# A nanobody against the helical face of an Hpt domain protein

The target was an Hpt domain-containing protein from Alphaproteobacteria, and the sequence used may be only one domain of it. Hpt domains are helical bundles that typically relay a phosphoryl group in two-component signalling.

Target sequence: MTERPDQAGRGKGKKMLTNGRTKRRQASKTEAADPAIFDRAQLHQYTAGNGALERELIGLFLGQFAPIRAQLDAAQSGDDWKFAAHTLKGSARSIGAPKIAALAERLETMGYPGPKRRKQAILSELDRAMAAFAMEAEKVVG

The site lay on two helical stretches, G59 to D73 and S124 to E138. It combined a nonpolar patch, including L62, F65, M130, A131, A134 and M135, with charged residues such as R69, D73, D127, R128 and E138. The binder was a nanobody, numbered here sequentially along its chain rather than by an antibody scheme.

Starting nanobody: QVQLVESGGGLVQVGGSLRLSCVVSGSSFDYILIGWYRQAPGKRREMVADIIQSGDTTYAGSVKGRFTISRDNAKKTSYLQMNNVKPEDTGVYYCRLLRRRSYWGQGTQVTVSS

Modelled complex:
């Protein structure tokens, strides 16, 4: 489990490129090895600090994931795919879930039908990011 | 209404094995996460193992290699196989289903004796 705020701290994962230094992966955006799972400040700003509203919005977002995820699995056209990915991206940005939004954007950009292996990898990462988000968000609603 | 019922707890000797079950009723068996947590007396509830919708699993370091989480979607059941148990595994074990919110079972006691 990664700390969200900044960066530095590293994983022990598998592999990494090395040039005689620690394993750091260059992402497509400048600092983005890992967008935050849950940006609580963004959600707080969006709701003007209304805790009851935050809880309601988090619950709605979590409840929408299974249907949207099923829409991605069931997509039979580029339009179906794009609609589901775009909807998830927008909802994730609003709720303060930038990691999920970034994954949704990758799905949207990949297009339909997209390469099977890459699609499955991103979807698995999405499922993990959603689980991580739900666990962090539950601390706010609980 | 979602209901989770744990079973399979009890007394087990150090080094022994025990299998816990969690049956989910009252809703479809779809979830973001289903997992097992435990609480020893005087301590906070801690994660033991979980499995997410894709089938990926995560384990607490203290149980990795000894415990295995699994699921049977047709029976709407999650299992926690506990092998080579240690005294620190003693506690109340809770099943968790995370969907729109977390649902928790009432817990099943596991006591490891020497």
């Amino acid at each position: 489990m990664t700390e969200r705020p900044d960066q530095a701290g590293r994983g022990k994962g598998k592999k990494m490129l090395t040039n005689g230094r620690t394993k750091r992966r260059q992402a497509s955006k400048t600092e983005a090895a890992d967008p935050a799972i849950f940006d609580r400040a963004q959600l707080h700003q969006y709701t003007a600090g209304n805790g009851a509203l935050e809880r309601e919005l988090i619950g709605l977002f979590l409840g929408q994931f299974a249907p949207i995820r099923a829409q991605l699995d069931a997509a039979q056209s580029g339009d179906d795919w794009k609609f589901a990915a775009h909807t998830l991206k927008g909802s994730a940005r609003s709720i303060g879930a930038p990691k999920i939004a970034a994954l949704a954007e990758r799905l949207e950009t990949m297009g339909y039908p997209g390469p099977k292996r890459r699609k499955q990898a991103i979807l698995s990462e999405l499922d993990r990011a959603m689980a991580a988000f739900a666990m962090e968000a539950e601390k706010v609603v609980g | 209404q979602v209901q989770l019922v744990e079973s399979g707890g009890g007394l087990v000797q150090v080094g022994g094995s025990l299998r816990l079950s969690c049956v989910v009723s009252g809703s479809s068996f779809d979830y973001i996460l289903i997992g097992w947590y435990r609480q020893a007396p005087g301590k906070r509830r801690e994660m033991v193992a979980d499995i997410i919708q894709s089938g990926d699993t995560t384990y607490a370091g203290s149980v990795k290699g000894r415990f295995t989480i699994s699921r049977d979607n047709a029976k709407k059941t999650s299992y926690l196989q506990m092998n080579n148990v240690k005294p620190e595994d003693t506690g109340v074990y809770y099943c968790r289903l995370l969907r729109r919110r977390s649902y928790w079972g009432q817990g099943t006691q596991v006591t490891v004796s020497s």

All structures and binding effects here were computed rather than measured, and they may be mistaken.

In the starting model, CDR1 set I32 and L33 against the nonpolar patch. In CDR2, I52 lay against target D127 and R128, and D56 paired with that arginine. From CDR3, R96 and S102 engaged target E138, while L98 and R100 rested on target A134 and G63, respectively. Each variant was made from the best design so far, called the reference, and compared with it.

## The polar contacts at target E138 and R128

The mutation S102G loosened the binder's predicted hold on the target. The CDR3 serine had hydrogen-bonded to target E138 through both its backbone and its side chain, whereas the glycine variant could not be placed with confidence. Glycine removes the hydroxyl and frees the backbone, and either change could have unsettled that arrangement.

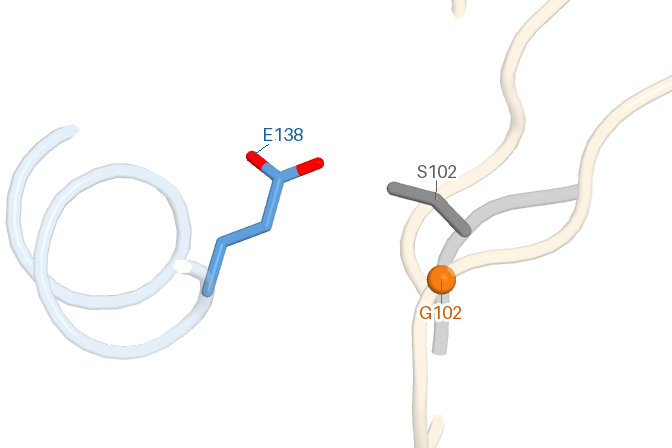
S102G beside target E138, with the old side chain in gray, the new one in orange and target residues in blue. Each close-up shows one of several predicted models, with close polar atoms joined by dashes; some don't hold up in repeat predictions, and the text doesn't count them.

With S102R, predicted binding came out weaker than for the reference, and no reliable pose emerged. An arginine might seem a natural partner for target E138, but it is far longer than serine. Taken with the glycine result, this suggested that the position suited a short hydrogen-bond donor close to the carboxylate.

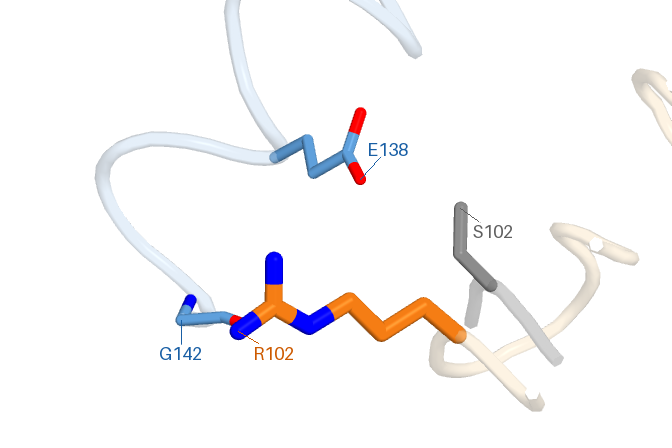
S102R with target E138 and G142.

When D56S was assessed, the binder underperformed the reference in the prediction. The CDR2 aspartate had formed a salt bridge with target R128, and with serine the binding mode became uncertain. A neutral hydroxyl probably could not stand in for the charge pairing. The starting design remained the reference.

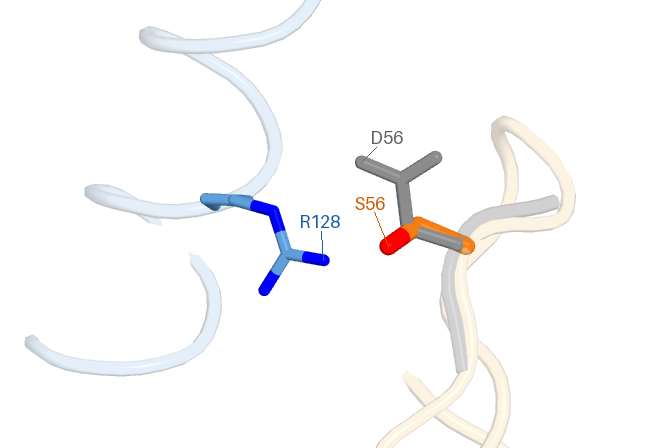
D56S with target R128, the variant laid onto the earlier design's pose.

## The loops along the two helices

The Q53W variant's predicted binding far surpassed that of the reference. Glutamine at this CDR2 position had only grazed target R69, whereas tryptophan packed against it. A broad indole ring suits both the aliphatic stem and the flat, charged head of an arginine, which plausibly contributed to the gain. Q53W was carried forward.

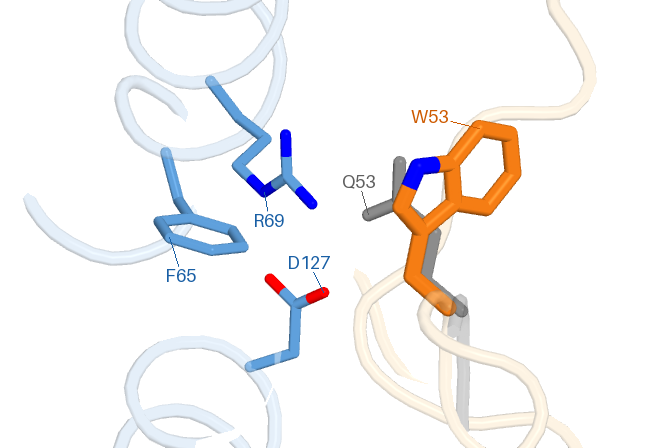
Q53W with target F65, R69 and D127.

Changing CDR1 with D30E made the modelled hold looser. Aspartate had rested on target A66, but glutamate found no steady partner, and the binder shifted. Binder I32, W53 and L98 picked up contacts with target A134, F65 and M135, respectively, while I32 lost target M130 and binder S54 lost its packing on target S124. Since the charge was unchanged, the extra length was the likelier problem.

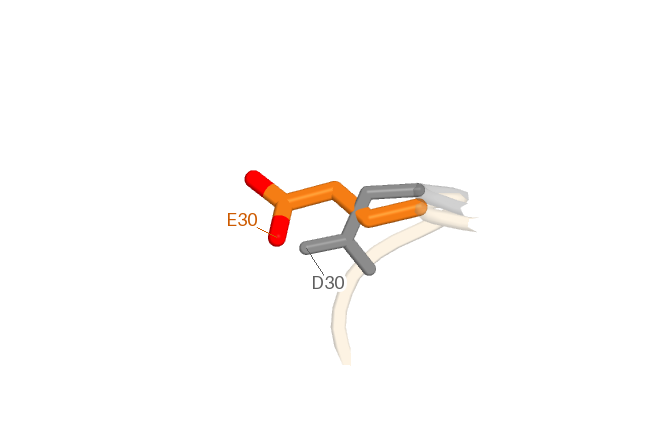
D30E, with the old binder laid onto the new pose and no target residue near enough to be drawn.

With R99G, binding was predicted to be stronger than for the reference. This CDR3 position only brushed target L62, both as arginine and as glycine, so the contacts did not explain the improvement. An effect on the loop's conformation was possible but not demonstrated. The new reference carried Q53W+R99G.

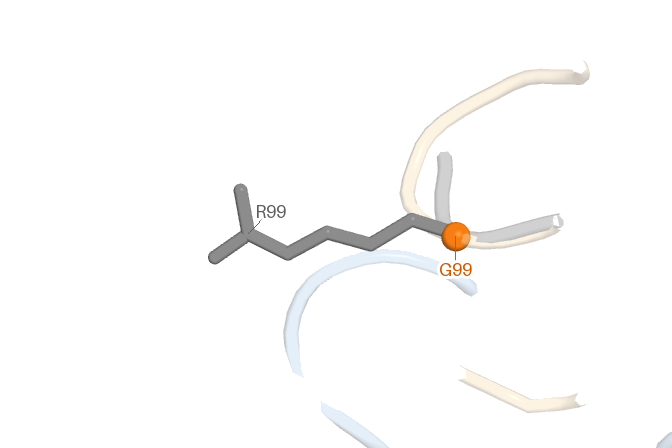
R99G, with the old binder laid onto the new pose and no target residue within drawing range.

On assessment, S54E fell far short of the reference in predicted binding. The CDR2 serine had sat against target S124 and D127, with a backbone hydrogen bond to the latter. The glutamate variant gave no dependable pose. It would have put a longer, negatively charged side chain beside a target aspartate, so crowding and repulsion were both plausible causes.

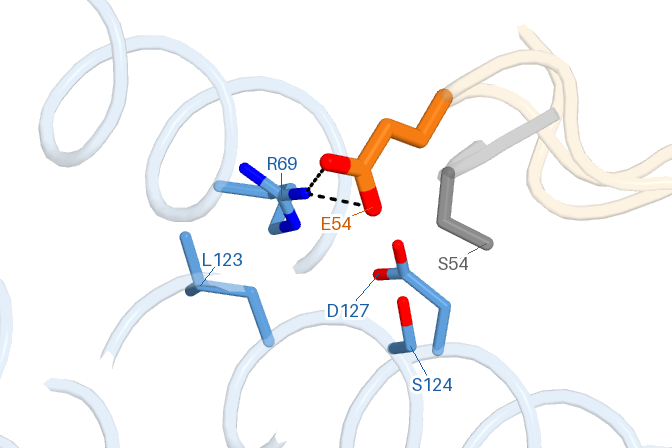
S54E with target R69, L123, S124 and D127.

## In and around the nonpolar patch

The D50W variant's computed binding was far poorer than the reference's. The aspartate, in CDR2, had made only glancing contact with target M135. Although tryptophan might have been expected to pack on that methionine, the complex could no longer be modelled confidently. The ring may have been too large for the space, or the lost charge may have mattered.

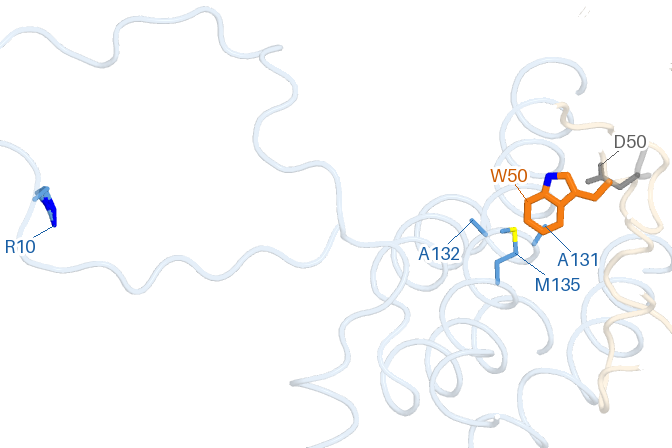
D50W with target R10, A131, A132 and M135.

The mutation R96K left the predicted hold much looser. Lysine kept the CDR3 salt bridge to target E138, but the pose moved. Binder L33 and L98 gained packing on target M135, as did binder S102 on E138. Meanwhile binder I32 left target F65, and CDR2 lost the hydrogen bonds from W53 to target D73 and from the S54 backbone to target D127. Positive charge alone was evidently insufficient, and arginine's reach and planar head may have helped set the whole binder's orientation.

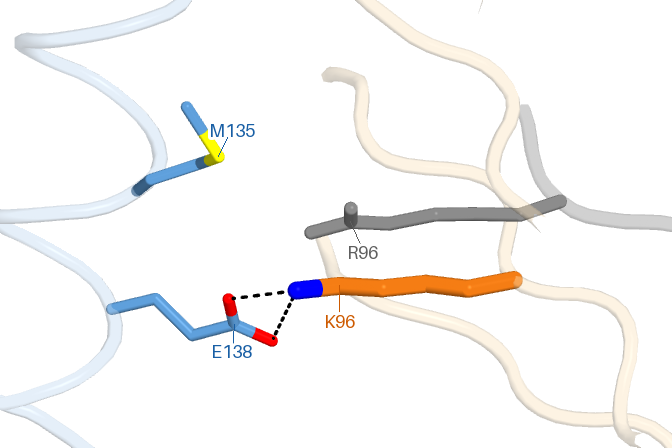
R96K with target M135 and E138.

With I32L, modelled binding came out far weaker than for the reference. This CDR1 isoleucine had nestled among target L62, F65, M130 and A131, bridging both helices, and the leucine variant had no convincing placement. The two side chains have the same size and similar hydrophobicity but branch at different carbons, so the patch appeared to be selective for shape.

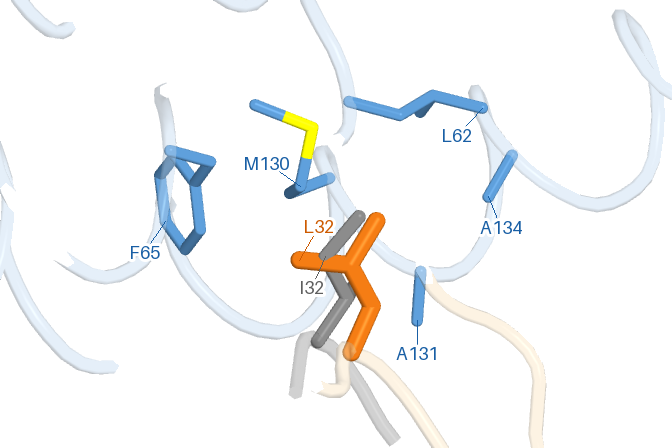
I32L with target L62, F65, M130, A131 and A134.

Assessed in turn, D50M was predicted to underperform the reference by a wide margin. The aspartate's faint contact with target M135 gave way to an unresolved binding mode. Methionine is slimmer and more flexible than tryptophan, yet it fared poorly too, suggesting that this position needed its small size, its negative charge or both.

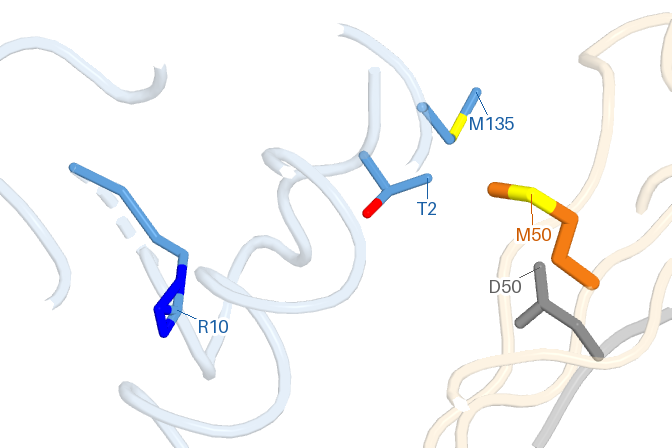
D50M with target T2, R10 and M135.

The G99A variant's predicted binding lagged far behind the reference. Alanine, like glycine, scarcely reached target L62, but the binder shifted and its W53 lost the hydrogen bond to target D73. The local contacts offered no explanation for so large an effect from one methyl group, which may have acted through the shape of CDR3. The reference remained Q53W+R99G.

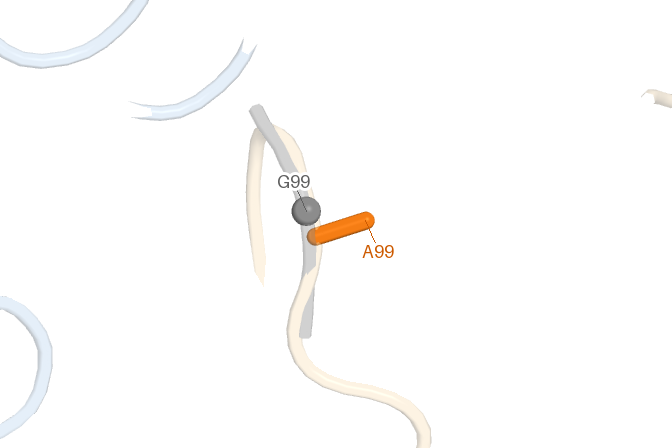
G99A, with no target residue close enough to be drawn.

## CDR2 and the rim of the interface

Shortening a CDR2 side chain with I52V tightened the predicted hold. Valine packed on target D127 and R128 as isoleucine had, but the pose adjusted. Binder D50 gained a salt bridge to target R128, binder L33 met target A131, and binder S54 gained a hydrogen bond to target S124 while losing its packing on D127. Removing one carbon apparently let the loop seat differently around the arginine. The reference became I52V+Q53W+R99G.

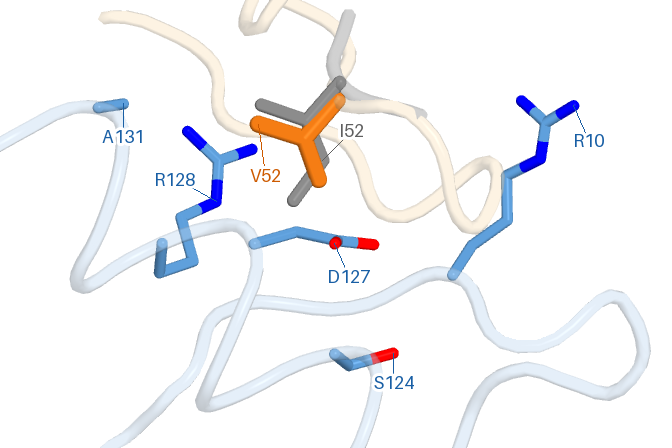
I52V with target R10, S124, D127, R128 and A131.

With the reversion W53Q, predicted binding came out about equal to the reference. Tryptophan had covered target A66, R69 and A70 and hydrogen-bonded to D73, whereas glutamine only packed on R69. The smaller footprint thus carried no clear cost, despite the large gain when tryptophan was introduced. Perhaps the intervening mutations had made the pose less dependent on it. The reference kept W53.

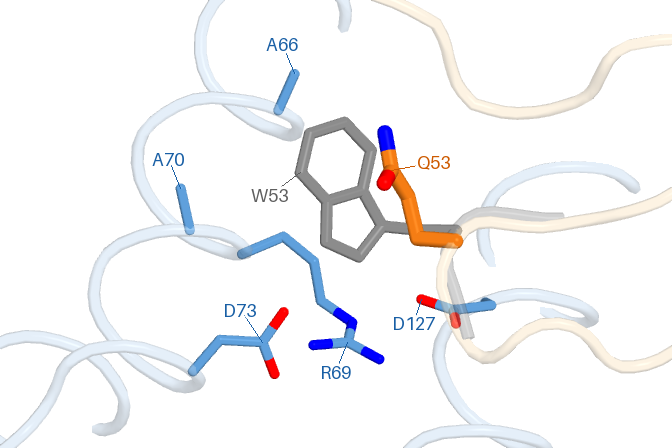
W53Q with target A66, R69, A70, D73 and D127.

When D30T was assessed, the binder performed like the reference in the prediction. Threonine rested on target A66 just as aspartate had. Set beside D30E, this suggested that a short side chain mattered more than a negative charge at this CDR1 position. The mutation was not adopted.

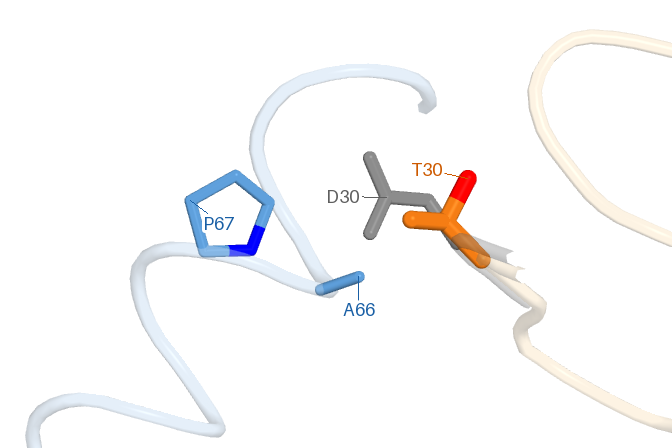
D30T with target A66 and P67.

The G99K variant's computed binding paralleled that of the reference, which stayed unchanged. Lysine hardly touched target L62, much like glycine, although binder W53 gained packing on target F65 and binder R100 on target G63. Because a long lysine was tolerated where alanine had not been, no simple size rule fitted position 99. The two were tested on either side of I52V, so the background may have mattered.

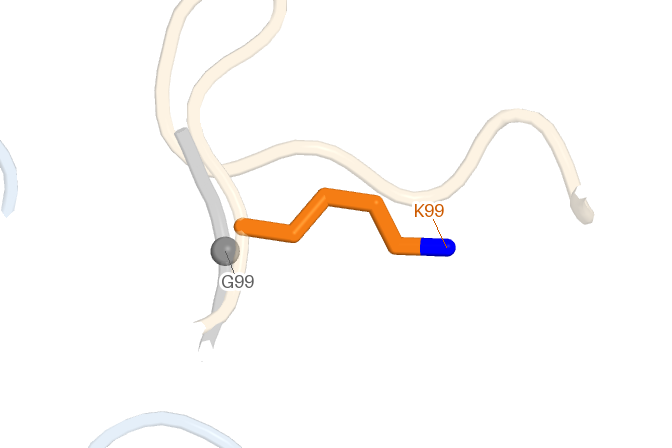
G99K, with no target residue lying near enough to be shown.

## What the target wants from a binder

The best design overall was I52V+Q53W+R99G, whose predicted binding was far better than that of the starting nanobody and whose interface was modelled with confidence.

Final nanobody: QVQLVESGGGLVQVGGSLRLSCVVSGSSFDYILIGWYRQAPGKRREMVADIVWSGDTTYAGSVKGRFTISRDNAKKTSYLQMNNVKPEDTGVYYCRLLGRRSYWGQGTQVTVSS

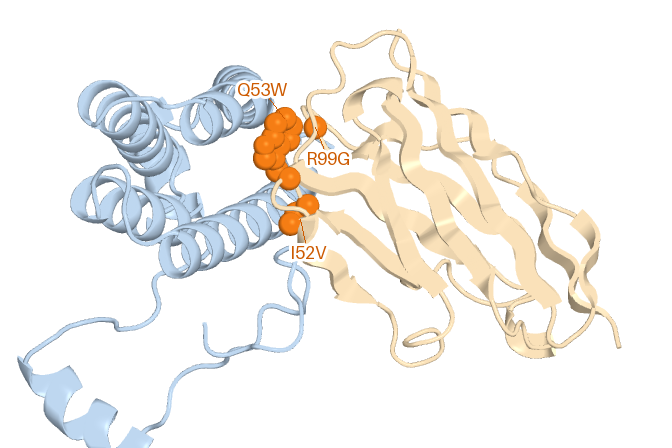
The whole final complex, with the target in pale blue, the binder in pale orange and the side chains that differ from the start as orange spheres.

The predictions favored a closely fitted nonpolar center with polar anchors on either side. In the center, binder position 32 needed isoleucine rather than leucine against target L62, F65, M130 and A131. Binder L33 and L98 extended that packing, although neither was varied. On one side, target E138 was best served by arginine at binder position 96 and serine at 102. On the other, target R128 paired with binder D50 and D56 and hydrogen-bonded to binder T58. Nearby, a compact valine at binder position 52 and serine at 54 suited the surface around target S124 and D127.

The rim was more context-dependent. Tryptophan at binder position 53 gave broad coverage around target R69, but glutamine was predicted to do about as well in the final background. Position 30 accepted a short aspartate or threonine. Position 99 did well with glycine or lysine and poorly with alanine, for reasons the contacts did not reveal.

The predictions argued against large nonpolar residues at binder position 50, glutamate at 30 or 54, loss of the acid at 56, and glycine or arginine at 102. They also warned against assuming that conservative swaps are safe, since I32L and R96K both brought large predicted losses.